A phenylalanine on a strand of the target, flanked by two leucines and an arginine, is the most distinctive residue of this binding site. The target was a nuclear transport factor 2 family protein from Reichenbachiella sp., and the binder was a 68-residue minibinder. Every structure and binding outcome described here was computed, and none was measured.

Target sequence: MKTTIYHLALLLVGVACTVEVSTESDSSQLNQTIDEFNKAFEMCDIQTLDRLTTEPYVHSNGNNPAITKKEWMAYLKKRKAQLDGGQLKVTKYALSEKKVTLHDQSAIVTGLIEMAGMLDSLSFSRKIRVSNFWIKENNQWKRAGFHDTRME

Starting binder: MDLNRIYTEKEIYEMMEEFMKNNPELTPEELKKMYFDEESFKELEKKQGKEIAQLAKQFVFLKYDFKI

In the starting model, the binder's fourth helix lay across the target's Leu119, Leu122 and that phenylalanine, Phe124. The binder's N-terminal loop ran alongside target Ser121 and Ser123, while its tail reached a hydrophobic pocket around target Phe41 and Ile128. All mutations were in the binder, and each mutant was made from, and compared with, the best design so far.

The Leu55Glu + Phe59Tyr mutant was predicted to bind about as well as the starting design. Both original side chains, on the fourth helix, only grazed target Leu122, and neither replacement kept a steady contact. These positions appeared peripheral, although the binder took a different pose. The starting design was retained.

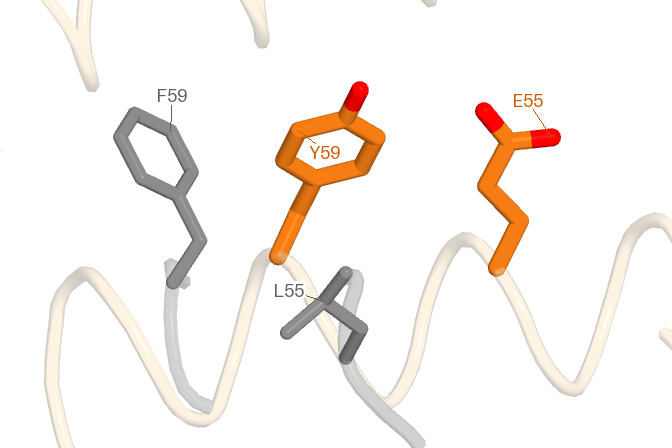
Leu55Glu + Phe59Tyr, with old side chains gray and new ones orange; target residues, blue in these close-ups, are too distant to be drawn here. Here and below, any dashes link polar atoms that lie close in one sampled model; only those that persist from model to model count as bonds in the text.

Predicted affinity decreased with Phe61Leu + Leu62Ile. On the same helix, Phe61 had rested against target Gln82 and Leu119, while Leu62 had touched target Leu119, Leu122 and Phe124 and hydrogen-bonded through its backbone to Arg126. The mutant could not be placed reliably. Both replacements were hydrophobic, so shape probably mattered, though neither could be blamed individually.

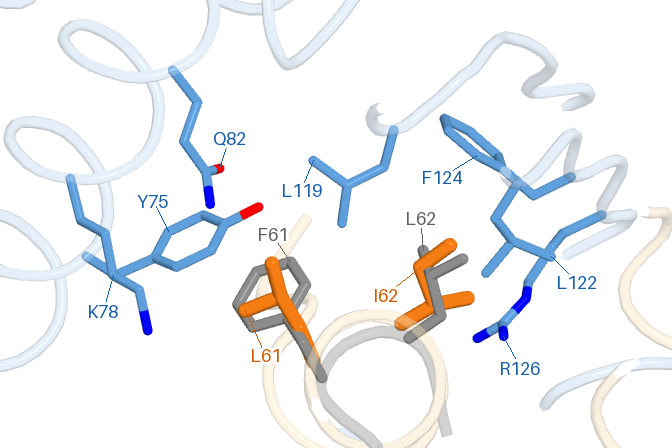
Phe61Leu + Leu62Ile near target Gln82, Leu119, Leu122 and Phe124.

Leu62Gln was classed as affinity-reducing in the predictions. It left the binding mode uncertain, so no new contacts could be read. A polar amide was presumably a poor substitute for leucine against the target's two leucines and Phe124.

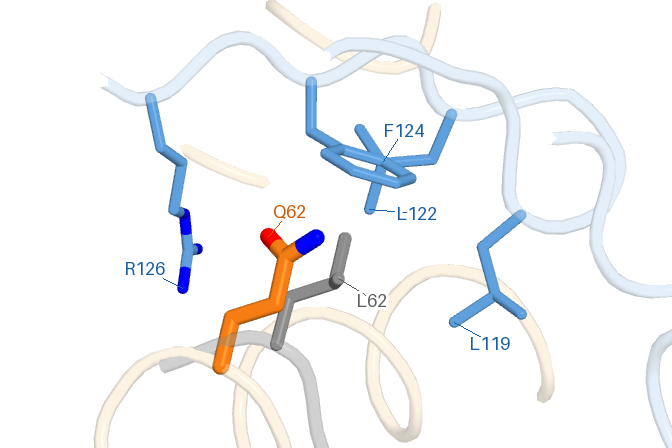
Leu62Gln, laid onto the earlier pose, beside target Leu119, Leu122 and Phe124.

The Phe61Leu + Phe66Tyr mutant was a weaker predicted binder than the best design so far. Phe66, in the tail, had lain against target Met115 and Phe124. Adding a hydroxyl there might have disturbed a nonpolar contact, but the ring at binder position 61 was removed too, and no dependable pose emerged to separate the effects.

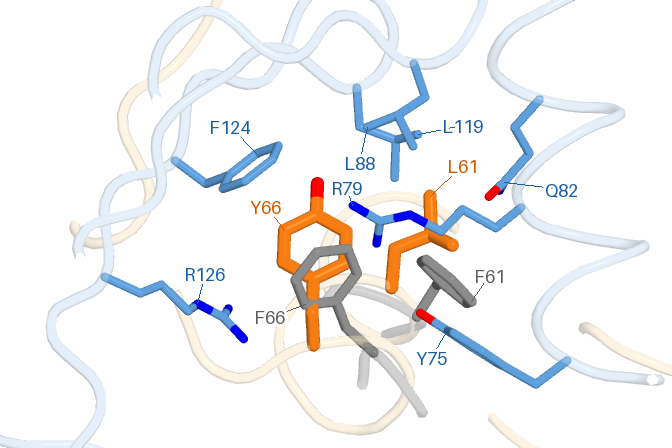
Phe61Leu + Phe66Tyr, laid onto the earlier pose, near target Tyr75, Leu119 and Phe124.

With Phe61Met, computed affinity fell. The model again failed to settle on a binding mode. Methionine is hydrophobic but flexible, and this single mutation suggested that a broad, rigid ring better suited the surface at target Gln82 and Leu119.

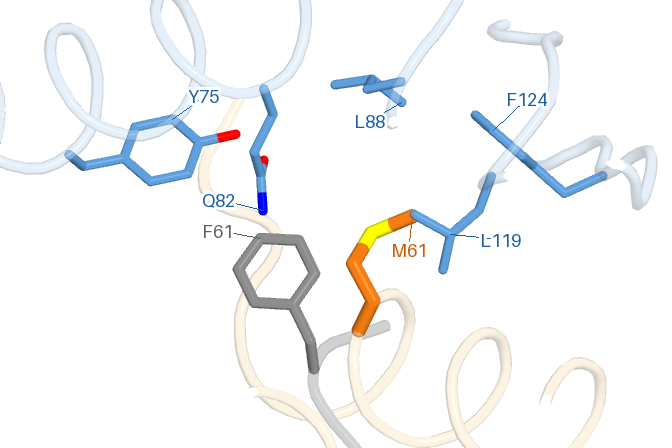
Phe61Met beside target Gln82, Leu88 and Leu119.

The predictions put Leu3Phe + Phe61Leu among the affinity-reducing mutants. Leu3, in the N-terminal loop, had only brushed target Ser121, and the mutant's placement was unreliable. Every mutant lacking Phe61 had now fared worse, making that ring the likelier cause, although Leu3Phe was never tested alone.

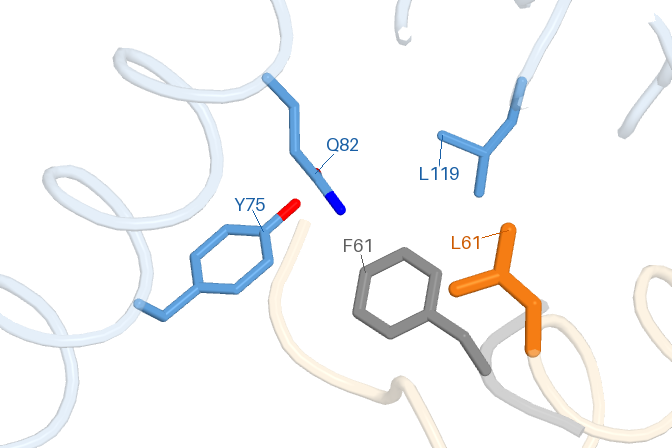
Phe61Leu near target Tyr75, Gln82 and Leu119.

The Glu9Lys mutant was modelled as a roughly equivalent binder. Glu9, on the first helix, had touched target Phe124 and formed a salt bridge with Arg126. Lysine instead hydrogen-bonded to the backbone of target Ser123. The pose shifted, and binder Lys57 gained a salt bridge to target Asp120, which may have offset the loss. The starting design remained the best design so far.

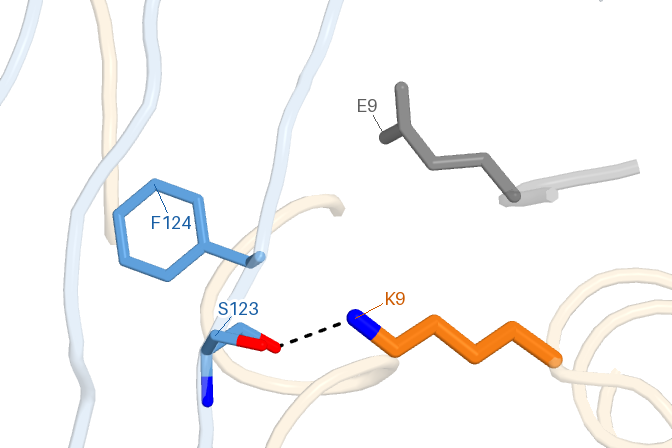
Glu9Lys beside target Ser123 and Phe124, with the old binder laid onto the new pose.

Predicted affinity rose sharply with Ile68Gln. Both versions of this C-terminal residue nestled against target Phe41, Ile113, Ile128 and Phe146, but its backbone hydrogen bonding moved from target His59 and Asn61 to Arg143. Elsewhere, binder Glu9 and Tyr35 gained hydrogen bonds to target Ser125 and Lys78, respectively, while some other contacts disappeared. Glutamine's polar tip may have suited a pocket bordered by polar residues, but the contacts did not fully explain so large a gain. The mutation was carried forward.

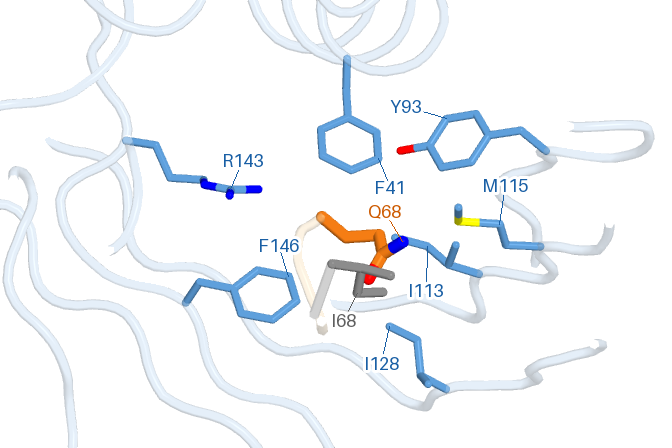
Ile68Gln among target Phe41, Ile113, Ile128, Arg143 and Phe146.

Ile6Tyr + Tyr35Glu was classed as strongly affinity-reducing in the models. In the N-terminal loop, Tyr6 kept isoleucine's contacts with target Met118 and Ser121. On the second helix, Glu35 kept a backbone hydrogen bond to target Lys78 but lost tyrosine's packing against that lysine and its hydrogen bond to Gln82. Those losses pointed toward Tyr35Glu without isolating it.

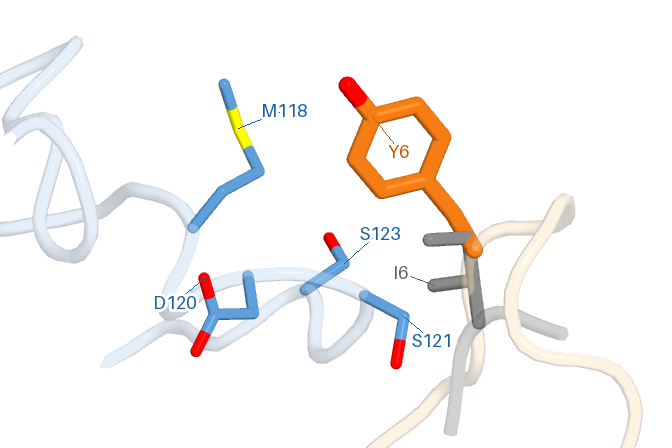
Ile6Tyr near target Met118, Ser121 and Ser123.

The Ile6Val + Gln58Val mutant was a stronger predicted binder than the best design so far. Residue 6 moved from target Met118 and Ser121 to Ser123, Phe124 and Ser125, and binder Tyr7 and Glu9 gained backbone pairing with Ser125. On the fourth helix, Val58 gave up glutamine's hydrogen bonds to target Leu119 and Ser121, kept its packing on Leu119 and Leu122, and added Phe124. Better nonpolar packing and rearranged strand pairing could both have helped, and both mutations were kept.

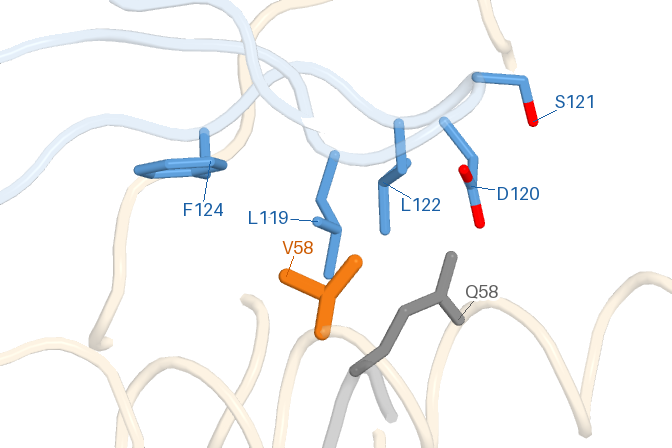
Gln58Val against target Leu119, Leu122 and Phe124.

Computed affinity increased with Glu38Pro + Asp65Glu. Position 38, on the third helix, had no lasting target contact before or after, and either acid at position 65, on the fourth helix, formed a salt bridge with target Lys78. Proline may have stiffened the binder, or glutamate may have reached the lysine more comfortably, but the contacts offered no clear explanation. This mutant became the best design so far.

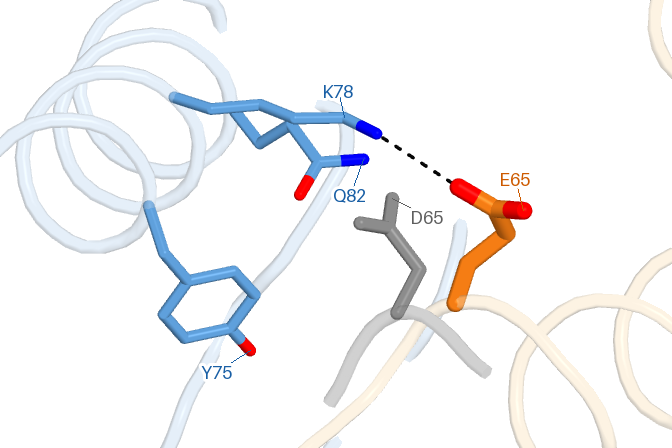
Asp65Glu near target Tyr75, Lys78 and Gln82.

Glu9Tyr was classed as greatly reducing predicted affinity. By this stage Glu9 formed salt bridges with both target Arg126 and Arg150. Tyrosine kept the backbone pairing with target Ser125 and leaned on Arg126 and Met151, but lost both bridges, while binder Tyr13 lost its hydrogen bond to Arg150. The charge seemed to matter more than when lysine had been tolerated, in an earlier design whose Glu9 bridged only Arg126.

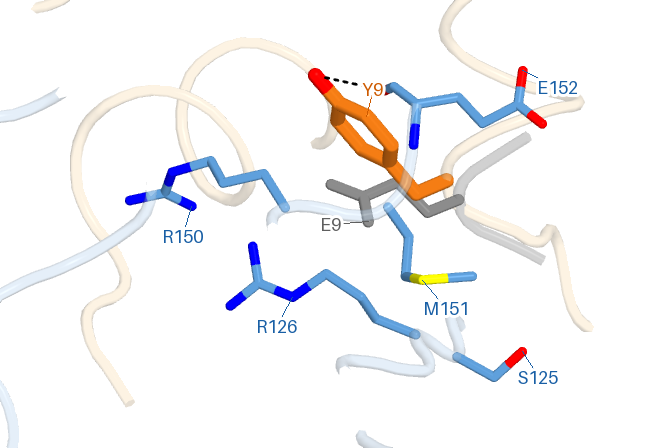
Glu9Tyr beside target Ser125, Arg126, Arg150 and Met151.

The Tyr7Ser + Phe66Gln mutant was predicted to be a much weaker binder. Tyr7 had covered target Leu122 and paired with the backbone of Ser123 and Ser125, whereas serine held no steady contact. Gln66 still touched target Met115 and gained a hydrogen bond to Tyr75, but lost phenylalanine's contacts with Arg79, Phe124 and Arg126. The pose shifted, and either missing ring could have been responsible.

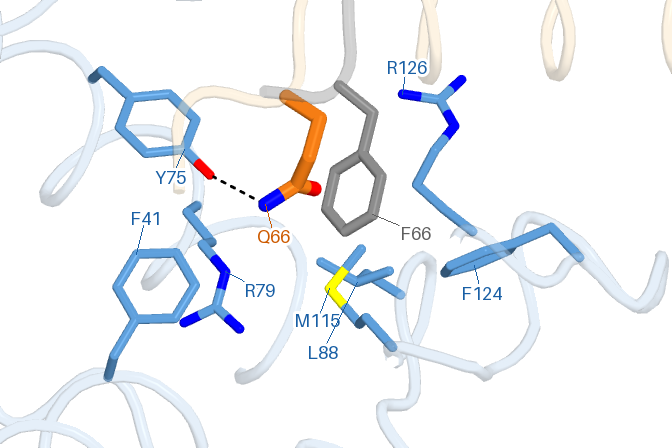
Phe66Gln near target Tyr75, Arg79, Met115 and Phe124.

Modelled affinity dropped steeply with Glu9Gly. The backbone pairing with target Ser125 survived, but the salt bridges and packing with Arg126 and Arg150 vanished. Glycine may also have loosened the first helix. Since a large and a tiny neutral residue had both done badly in this design, the missing carboxylate was the simplest shared explanation.

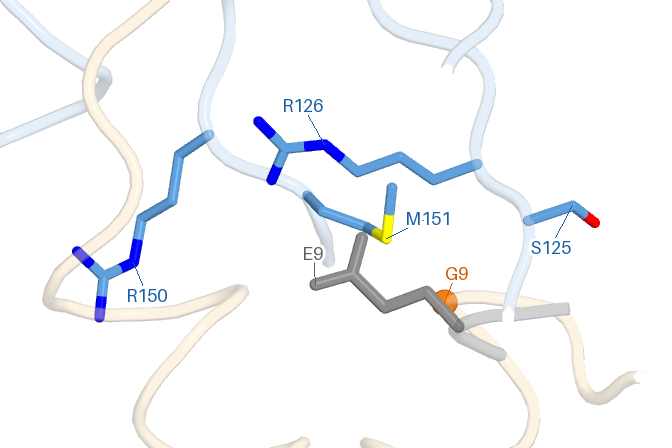
Glu9Gly near target Ser125, Arg126 and Arg150.

Lys57Gln fell into the affinity-reducing class in the predictions. Glutamine preserved this fourth-helix position's contact with target Leu119 but lost the salt bridge to Asp120, and binder Gln54 and Phe61 also lost contacts. The positive charge probably helped hold the helix against this target loop.

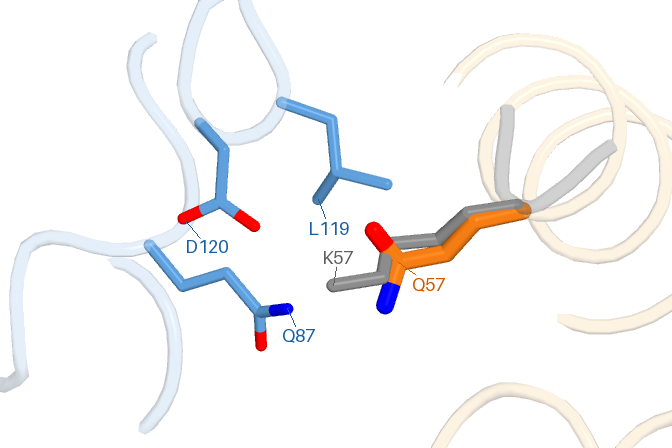
Lys57Gln beside target Leu119 and Asp120.

The Gln68Ala mutant was a far weaker predicted binder than the best design so far. In that design, Gln68 touched target Ile128 and hydrogen-bonded to Arg126 and, through its own backbone, to His59. Alanine only skimmed the pocket walls, suggesting that the position needed enough length to occupy the cavity.

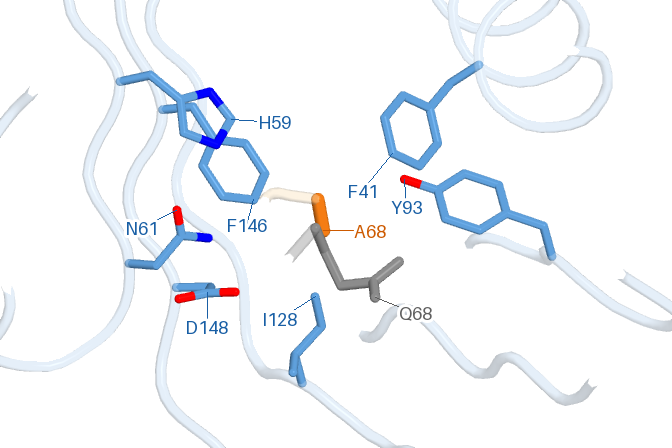
Gln68Ala among target Phe41, His59, Ile128 and Phe146.

Predicted affinity declined with Lys67Pro + Gln68Ile. In the tail, Lys67 had lain against target Asn61 and Tyr75, with backbone hydrogen bonds to Tyr75 and Arg79; proline engaged only Asn61. Ile68 replaced glutamine's contacts with a backbone hydrogen bond to target Tyr75. The result agreed with the earlier preference for glutamine, although proline's restricted backbone could also have misdirected the tail.

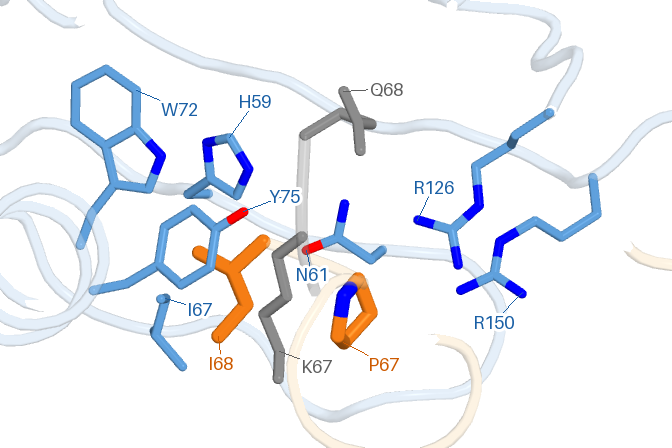
Lys67Pro + Gln68Ile near target His59, Asn61, Tyr75 and Arg126, with the old binder laid onto the new pose.

The best design overall carried Ile6Val + Glu38Pro + Gln58Val + Asp65Glu + Ile68Gln. It was predicted to bind far better than the starting design, with a confidently modelled interface.

Final binder: MDLNRVYTEKEIYEMMEEFMKNNPELTPEELKKMYFDPESFKELEKKQGKEIAQLAKVFVFLKYEFKQ

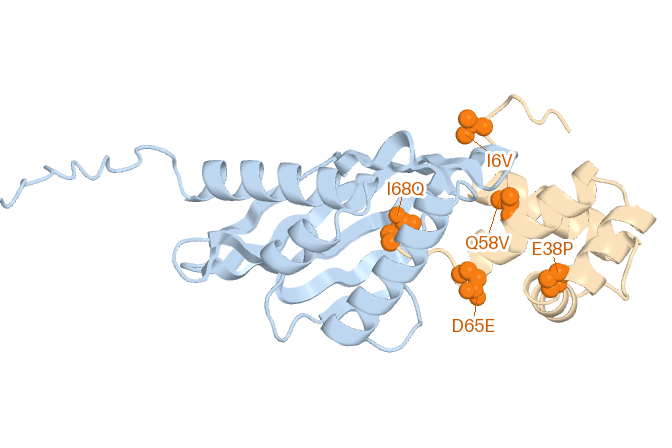
The final complex, with the target pale blue, the binder pale orange and side chains that differ from the start as orange spheres.

The predictions favored a binder that covered target Leu119, Leu122 and Phe124 with nonpolar side chains, notably Phe61 and Leu62. Binder Val58, Tyr7 and Phe66 extended that cover, though they were tested only in paired mutations. Around this core, the models favored backbone pairing with target Ser123 and Ser125, an acid at binder position 9 facing target Arg126 and Arg150, lysine at 57 facing target Asp120, and an acid at 65 facing target Lys78. At binder position 68, glutamine's combination of length and polarity was preferred to isoleucine or alanine. The predictions argued against losing the ring at 61, making 62 polar, shortening 68, or neutralizing 9 or 57 in the improved design.